The target is the three component ABC system middle component from Bacillus.

Target sequence: MSSEKIMSISLNPFFCSKLLHHFISGYNKDAELPLIYLVLPYLLYQPSRNVLASANSRSSIHSLFTDNDKNINIAGIEERYHTYKQLTNQSLIVACNENLINLSGRNIILSRYVNYQKETDTLLKQYYRAAHYLGKIFSNYRTIDIFIKSGVNKI

Starting binder: MSFFELFEFIFGSAKRFIELLKDLLEDAGVDSEKVLKENGADKMSDEEIVDLLLDTLVEHLKRNRQ

Co-folded model of the target and the binder:
Amino acid sequence: MSSEKIMSISLNPFFCSKLLHHFISGYNKDAELPLIYLVLPYLLYQPSRNVLASANSRSSIHSLFTDNDKNINIAGIEERYHTYKQLTNQSLIVACNENLINLSGRNIILSRYVNYQKETDTLLKQYYRAAHYLGKIFSNYRTIDIFIKSGVNKI
Amino acid sequence: MSFFELFEFIFGSAKRFIELLKDLLEDAGVDSEKVLKENGADKMSDEEIVDLLLDTLVEHLKRNRQ
């Protein structure tokens, strides 16, 4: 119990580095560095993760998170942005050290191919699909619009 | 709009982005204050400081991948 509770409280940057990897795979272009800090606040909150894991090509920030009382799916995200900032740093460093993604100037780029569909573990696949679709959805917006729509604008 | 101008709009100041980069460097095991002091950051623009910290991080991560 105590080791499971410690692991649950202190999220693992090796696992989260794979979330960043799948996010960049879905984003599928150079991602501005500040954008990375929104990834874990979305994915480590079950309501937002659940709708992302069930997303399709027609899904948008509006259809999942802002329209028709869907903002409950991202409730508290600005607090989570601040809470997860250090975990994001650690996860980014791990992902770069393992050559999954890399920093190029002010952008993050994909360094290794990954496909969430090849994952056989049901729970991991749901996390990786959610990460991939978060990336895909975000790629349709400017970085500043994503921060505004997420309600994270005091950092 | 340049990346720096977009970032200032998002964060409200370049100093907040610089603090984020310093924290990232510290998490990577780099003493950011030493880097800033040794490169004369007190005479640099905020954009120059951002580029210094990012270049430092990129070089450090490349060495770690060995």

All structures and binding effects described here are predicted by computation, and none has been measured.

## Variant 1

Carrying L6->K + L21->V + L54->T, the binder is predicted to hold the target more weakly than the baseline, which is the starting design. In binder helix 1, L6 packs against target I144, whereas lysine finds no lasting partner. In helix 4, the shorter threonine at 54 leaves target R106 for G105. Position 21 only grazes target L33 either way. Lost nonpolar packing is a plausible cause, though no single swap can be blamed.

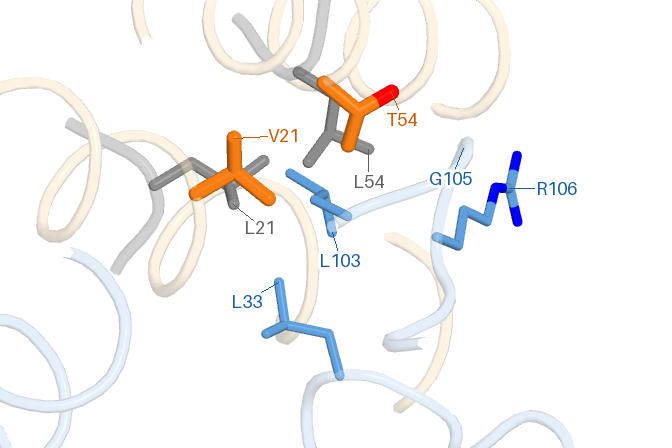
L54->T and L21->V near target L33, L103, G105 and R106, with old side chains gray, new ones orange and target residues blue. Each close-up shows one of several predicted models, with close polar atoms joined by dashes; the description keeps to bonds found in a majority of the models.

## Variant 2

The computed effect of L6->Y + L61->Y + R65->Y on binding is severely detrimental. In the baseline, binder L6 and L61 rest on target I144 and C96, while R65, in the binder's tail, hydrogen bonds to target N102 and the C96 backbone. The variant has no reliable placement on the target, so its contacts cannot be read. The rigid rings may fit poorly where more flexible side chains lay.

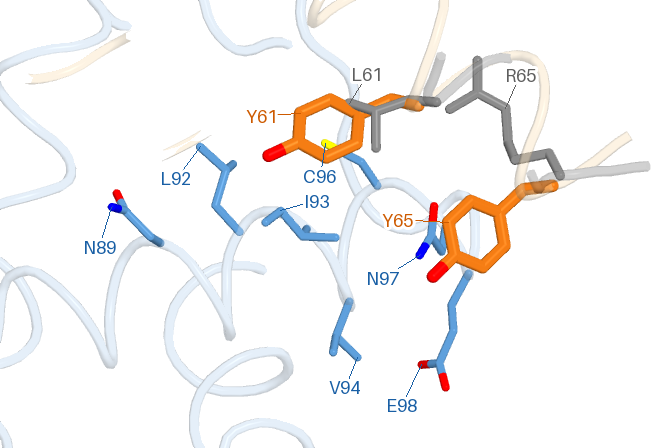
R65->Y and L61->Y, overlaid on the baseline pose, near target I93, C96 and N97.

## Variant 3

Given F3->D + L20->H + R65->Q, the binder is predicted to bind worse. Histidine at 20, in helix 2, keeps leucine's packing on target Y37 and adds a hydrogen bond to it. Glutamine at 65 preserves the bonds to target N102 and the C96 backbone but no longer lies against N97 and N99. Aspartate at 3 still touches target R106, as phenylalanine does, but brings a negative charge close to target E32. That repulsion may help outweigh the new hydrogen bond.

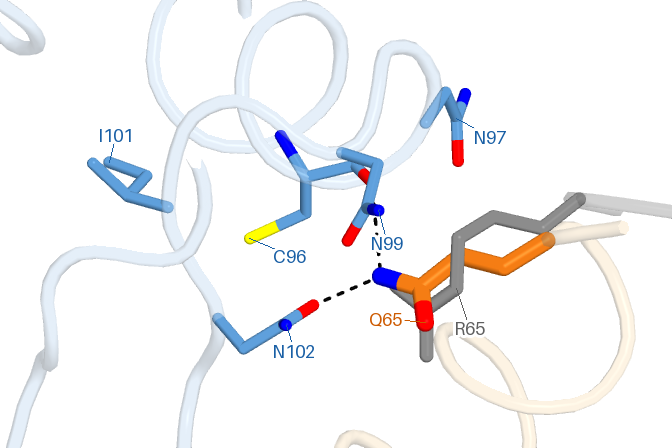
R65->Q beside target C96, N97, N99 and N102.

## Variant 4

The binder is changed by L54->I, and what follows in the prediction is essentially no net effect. Isoleucine keeps leucine's contact with target R106 and also reaches G105, while binder R65 slips off target N97. The two isomers share size and nonpolar character, which seems enough at this target loop. The baseline keeps its leucine.

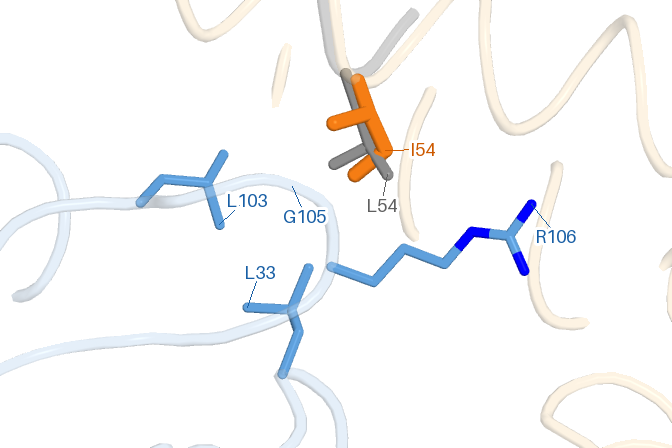
L54->I among target L33, L103, G105 and R106.

## Variant 5

In silico, F11->L should lower affinity for the target. Binder F11, in helix 1, spans target P34 and I155, but leucine touches only I155. An aromatic face packs well against a proline ring, and the smaller side chain apparently cannot bridge the same distance. Being hydrophobic is evidently insufficient here, and F11 stays.

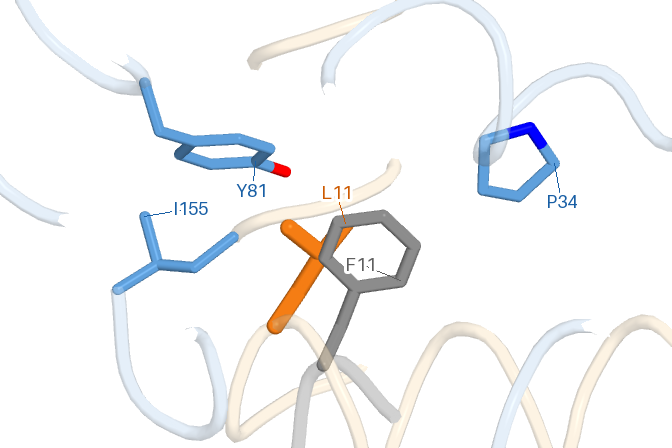
F11->L near target P34, Y81 and I155.

## Variant 6

With D27->F, predicted binding deteriorates sharply against the baseline. Binder D27, in helix 2, hydrogen bonds to target N89. Phenylalanine spreads across target Q86, N89 and Q90, but these are polar side chains, and the ring cannot replace that bond. Binder R65 also loses its hold on target N97 and the C96 backbone. Covering more surface appears to be a poor trade for a matched polar partner.

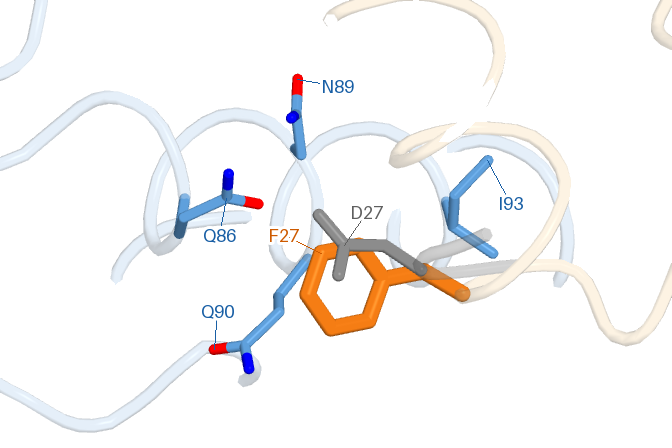
D27->F against target Q86, N89, Q90 and I93.

## Variant 7

Carrying L24->K + A28->V + D51->K, the binder forms a far weaker predicted interaction, with no dependable bound arrangement. In the baseline, binder L24 nestles against target N89, L92 and I93, A28 meets I93, and D51 forms a salt bridge with target R106. The swaps would put a charge on a largely nonpolar patch, add bulk beside I93 and set like charges together at R106. Any of these could contribute.

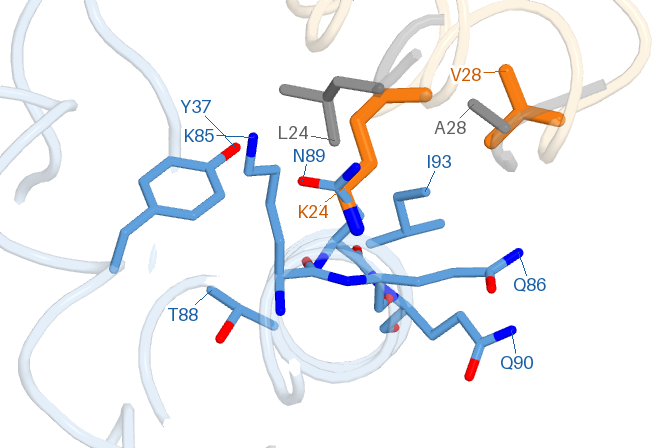
L24->K and A28->V, overlaid on the baseline pose, near target Y37, N89 and I93.

## Variant 8

The modelled effect of L6->H + L21->E + E47->Q is strongly detrimental. The binding geometry becomes uncertain, so only the old contacts offer clues. Binder E47 pairs with target R106, a salt bridge that neutral glutamine cannot make. Histidine is a more polar neighbor for target I144 than L6, and glutamate places a charge where L21 brushes target L33. Their separate costs are unknown.

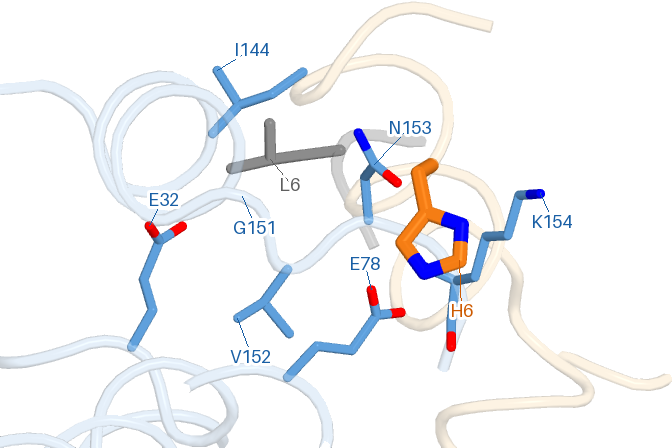
L6->H, overlaid on the baseline pose, near target E32, I144, N153 and K154.

## Variant 9

If the binder is given L21->A + D27->G + R65->H, it is expected to bind much worse. No trustworthy complex emerges. Glycine removes the side chain that bonds to target N89 and tends to destabilize helices, while histidine lacks arginine's reach toward target C96 and N102. Binder L21 hardly meets the target, so shortening it might matter more to the binder's own fold.

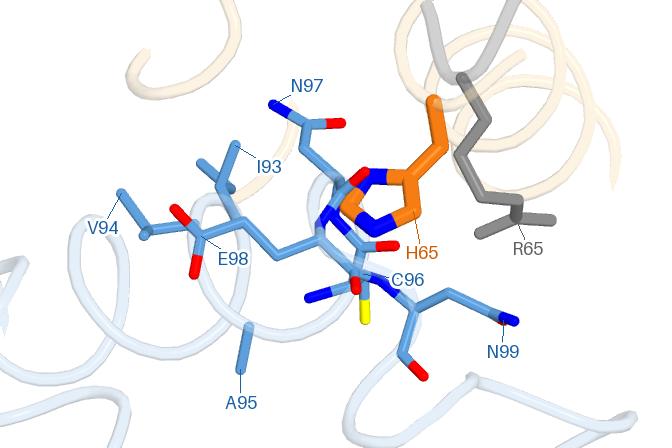
R65->H, overlaid on the baseline pose, near target C96, N97 and N99.

## Variant 10

The binder is changed by V58->A, and the predicted result is enhanced binding. Both side chains, in helix 4, pack on L103 in a target strand. With alanine, binder L54 also reaches L103, and the backbone of binder I10 gains a hydrogen bond to that of target K154. The smaller residue may let the binder settle closer, and alanine also suits a helix better than valine. This variant becomes the baseline.

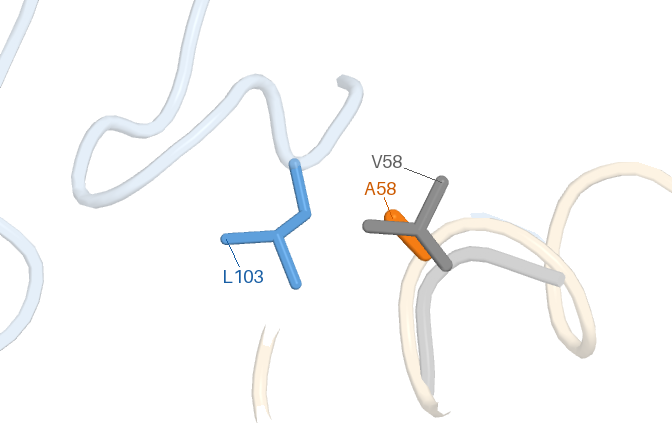
V58->A facing target L103.

## Variant 11

In silico, F3->E + F9->R + R65->Q should reduce affinity. In the new baseline, binder F9 packs on target I144, I148 and N153 and makes a backbone hydrogen bond with K154, whereas arginine merely skims N153. Glutamate at 3 abandons target R106, and the bond between binder I10 and target K154 disappears. Glutamine at 65 exchanges a hydrogen bond to target N99 for one to the C96 backbone. The loosening of helix 1 is a likely contributor.

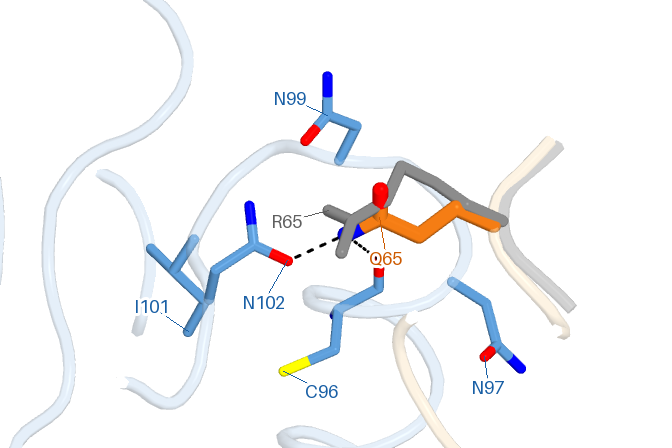
R65->Q near target C96, N97, N99 and N102.

## Variant 12

With F9->R + L20->H + D27->Q, computed binding falls below the baseline. Arginine at 9 retains target I144 and the K154 backbone bond but gives up I148 and N153, and binder I10 loses its own bond to K154. Glutamine at 27 touches target N89 without aspartate's hydrogen bond. Histidine at 20 again bonds to target Y37, without rescuing the combination. Both variants with R9 suggest that arginine covers this mostly hydrophobic patch less well than phenylalanine.

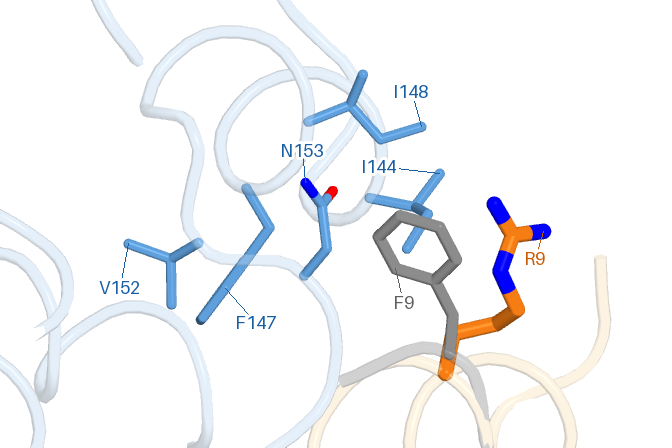
F9->R near target I144, F147, I148 and N153.

## Variant 13

Carrying N64->D, the binder is expected to interact more weakly than the baseline does. Position 64, at the end of helix 4, has only a glancing contact with target N97 before and after, and binder F4 actually gains a contact with target R106. The contacts do not explain the loss. One possibility is that a negative charge sits unfavorably at a helix's C-terminal end.

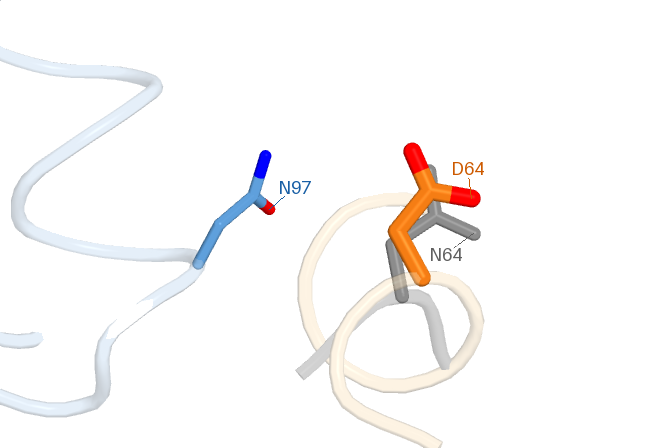
N64->D beside target N97.

## Variant 14

The predicted effect of A58->L is heavily detrimental. Binder A58 fits against target L103, but with leucine the binder finds no convincing position on the target. Alanine, valine and leucine are all nonpolar, and they fare progressively worse as they grow. The natural inference is that space opposite L103 is tight, and extra bulk holds the surfaces apart.

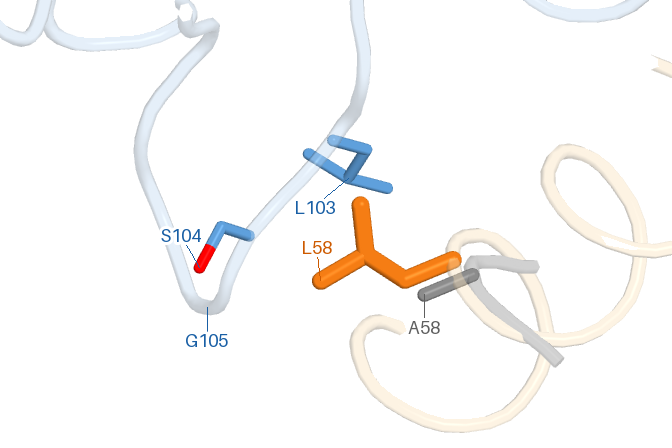
A58->L, overlaid on the baseline pose, near target L103, S104 and G105.

## Variant 15

Given L54->Y, the binder is predicted to bind far worse. Locally, tyrosine keeps leucine's contacts with target L103 and R106, adds G105, and hydrogen bonds to the backbones of target G105 and N107. Elsewhere, however, binder F9 loses target I148 and N153 and its backbone bond with K154, although some other packing appears. Since isoleucine is tolerated at 54, the larger ring may be shifting the whole binder at the expense of helix 1.

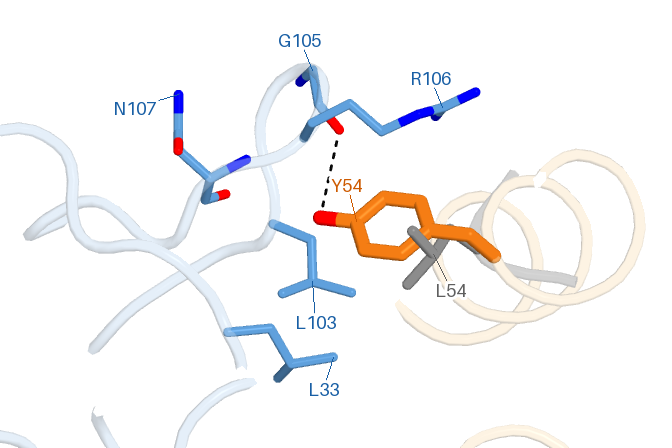
L54->Y among target L33, L103, G105, R106 and N107.

## Variant 16

The binder is changed by F4->M + L6->M + F7->Y, and the modelled consequence is stronger binding. Methionine at 6 keeps target T143 and trades I144 for E32. Tyrosine at 7 packs on target P34, where F7 has no persistent contact in the current baseline. Position 4 has no regular target partner before or after. A flexible nonpolar chain and a ring against proline plausibly seat helix 1 better, but the credit cannot be divided. All three swaps enter the baseline.

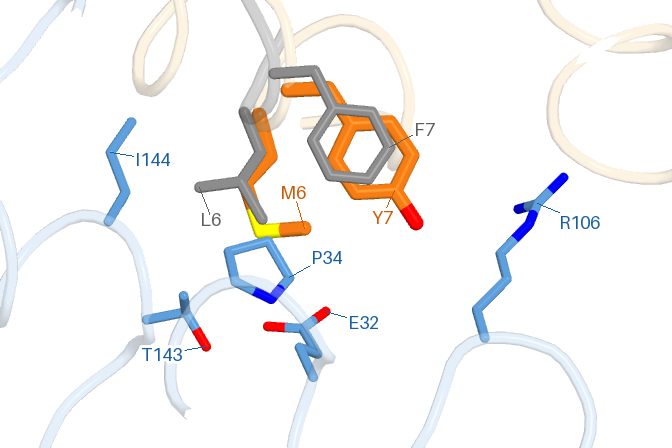
L6->M and F7->Y near target E32, P34, T143 and I144.

## Variant 17

In silico, I10->L + L54->I + A58->K should greatly lower affinity. Binder I10 packs on target P34, F147 and I155 and forms backbone hydrogen bonds with K154 and I155. Leucine touches only I144 and F147, and those bonds vanish, as does the one from binder F9. Isoleucine at 54 loses target L103, while lysine at 58 still meets it. Because L54->I alone is about neutral in the starting design, suspicion falls on the altered shape at 10 and the bulk and charge at 58.

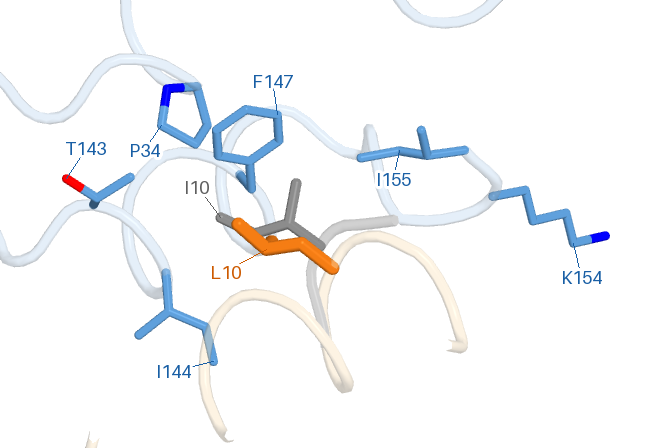
I10->L near target P34, I144, F147, K154 and I155.

## What the target asks of a binder

The best design overall is variant 16, which carries F4->M + L6->M + F7->Y + V58->A. It is predicted to bind far better than the starting design, through a confidently modelled interface.

Final binder: MSFMEMYEFIFGSAKRFIELLKDLLEDAGVDSEKVLKENGADKMSDEEIVDLLLDTLAEHLKRNRQ

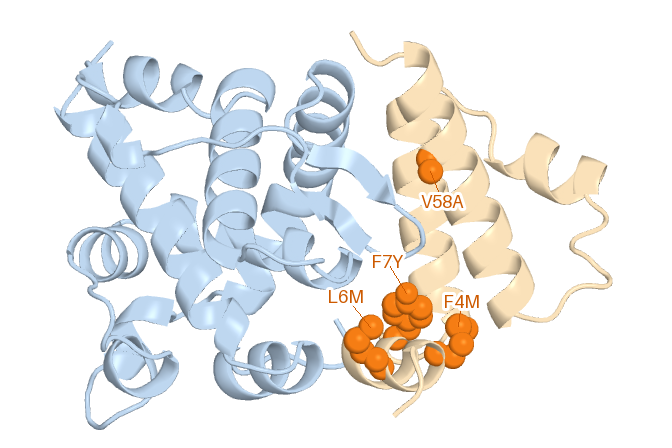
The final complex, with the target pale blue, the binder pale orange and side chains that differ from the start as orange spheres.

The predictions favor a closely fitted, nonpolar helix 1. Binder F9 covers target I144 and I148, I10 meets P34, F147 and I155, and F11 supplies the ring that spans P34 and I155. Backbone bonds from positions 9 and 10 to the target's C-terminal end accompany this packing and are lost in several variants predicted to be weaker. M6 and Y7 are favored as a set with M4.

In helix 2, the preferred design has L20 on target Y37, L24 and A28 near I93, and aspartate at 27 to bond with N89, while D23 pairs with target K85. In helix 4, the predictions favor a very small residue at 58 opposite target L103 and a medium aliphatic one at 54. Acidic E47 and D51 flank target R106, L61 rests on I93 and C96, and R65 bonds to N99 and N102, though these binder positions are varied only in combinations.

The predictions disfavor bulk at 58, large rings at 27 or 54, a smaller residue at 11 and aspartate at 64. Less certainly, they argue against charges in the nonpolar contacts and against removing the acids beside target R106. An added local contact appears worthwhile only when the rest of the binder stays seated.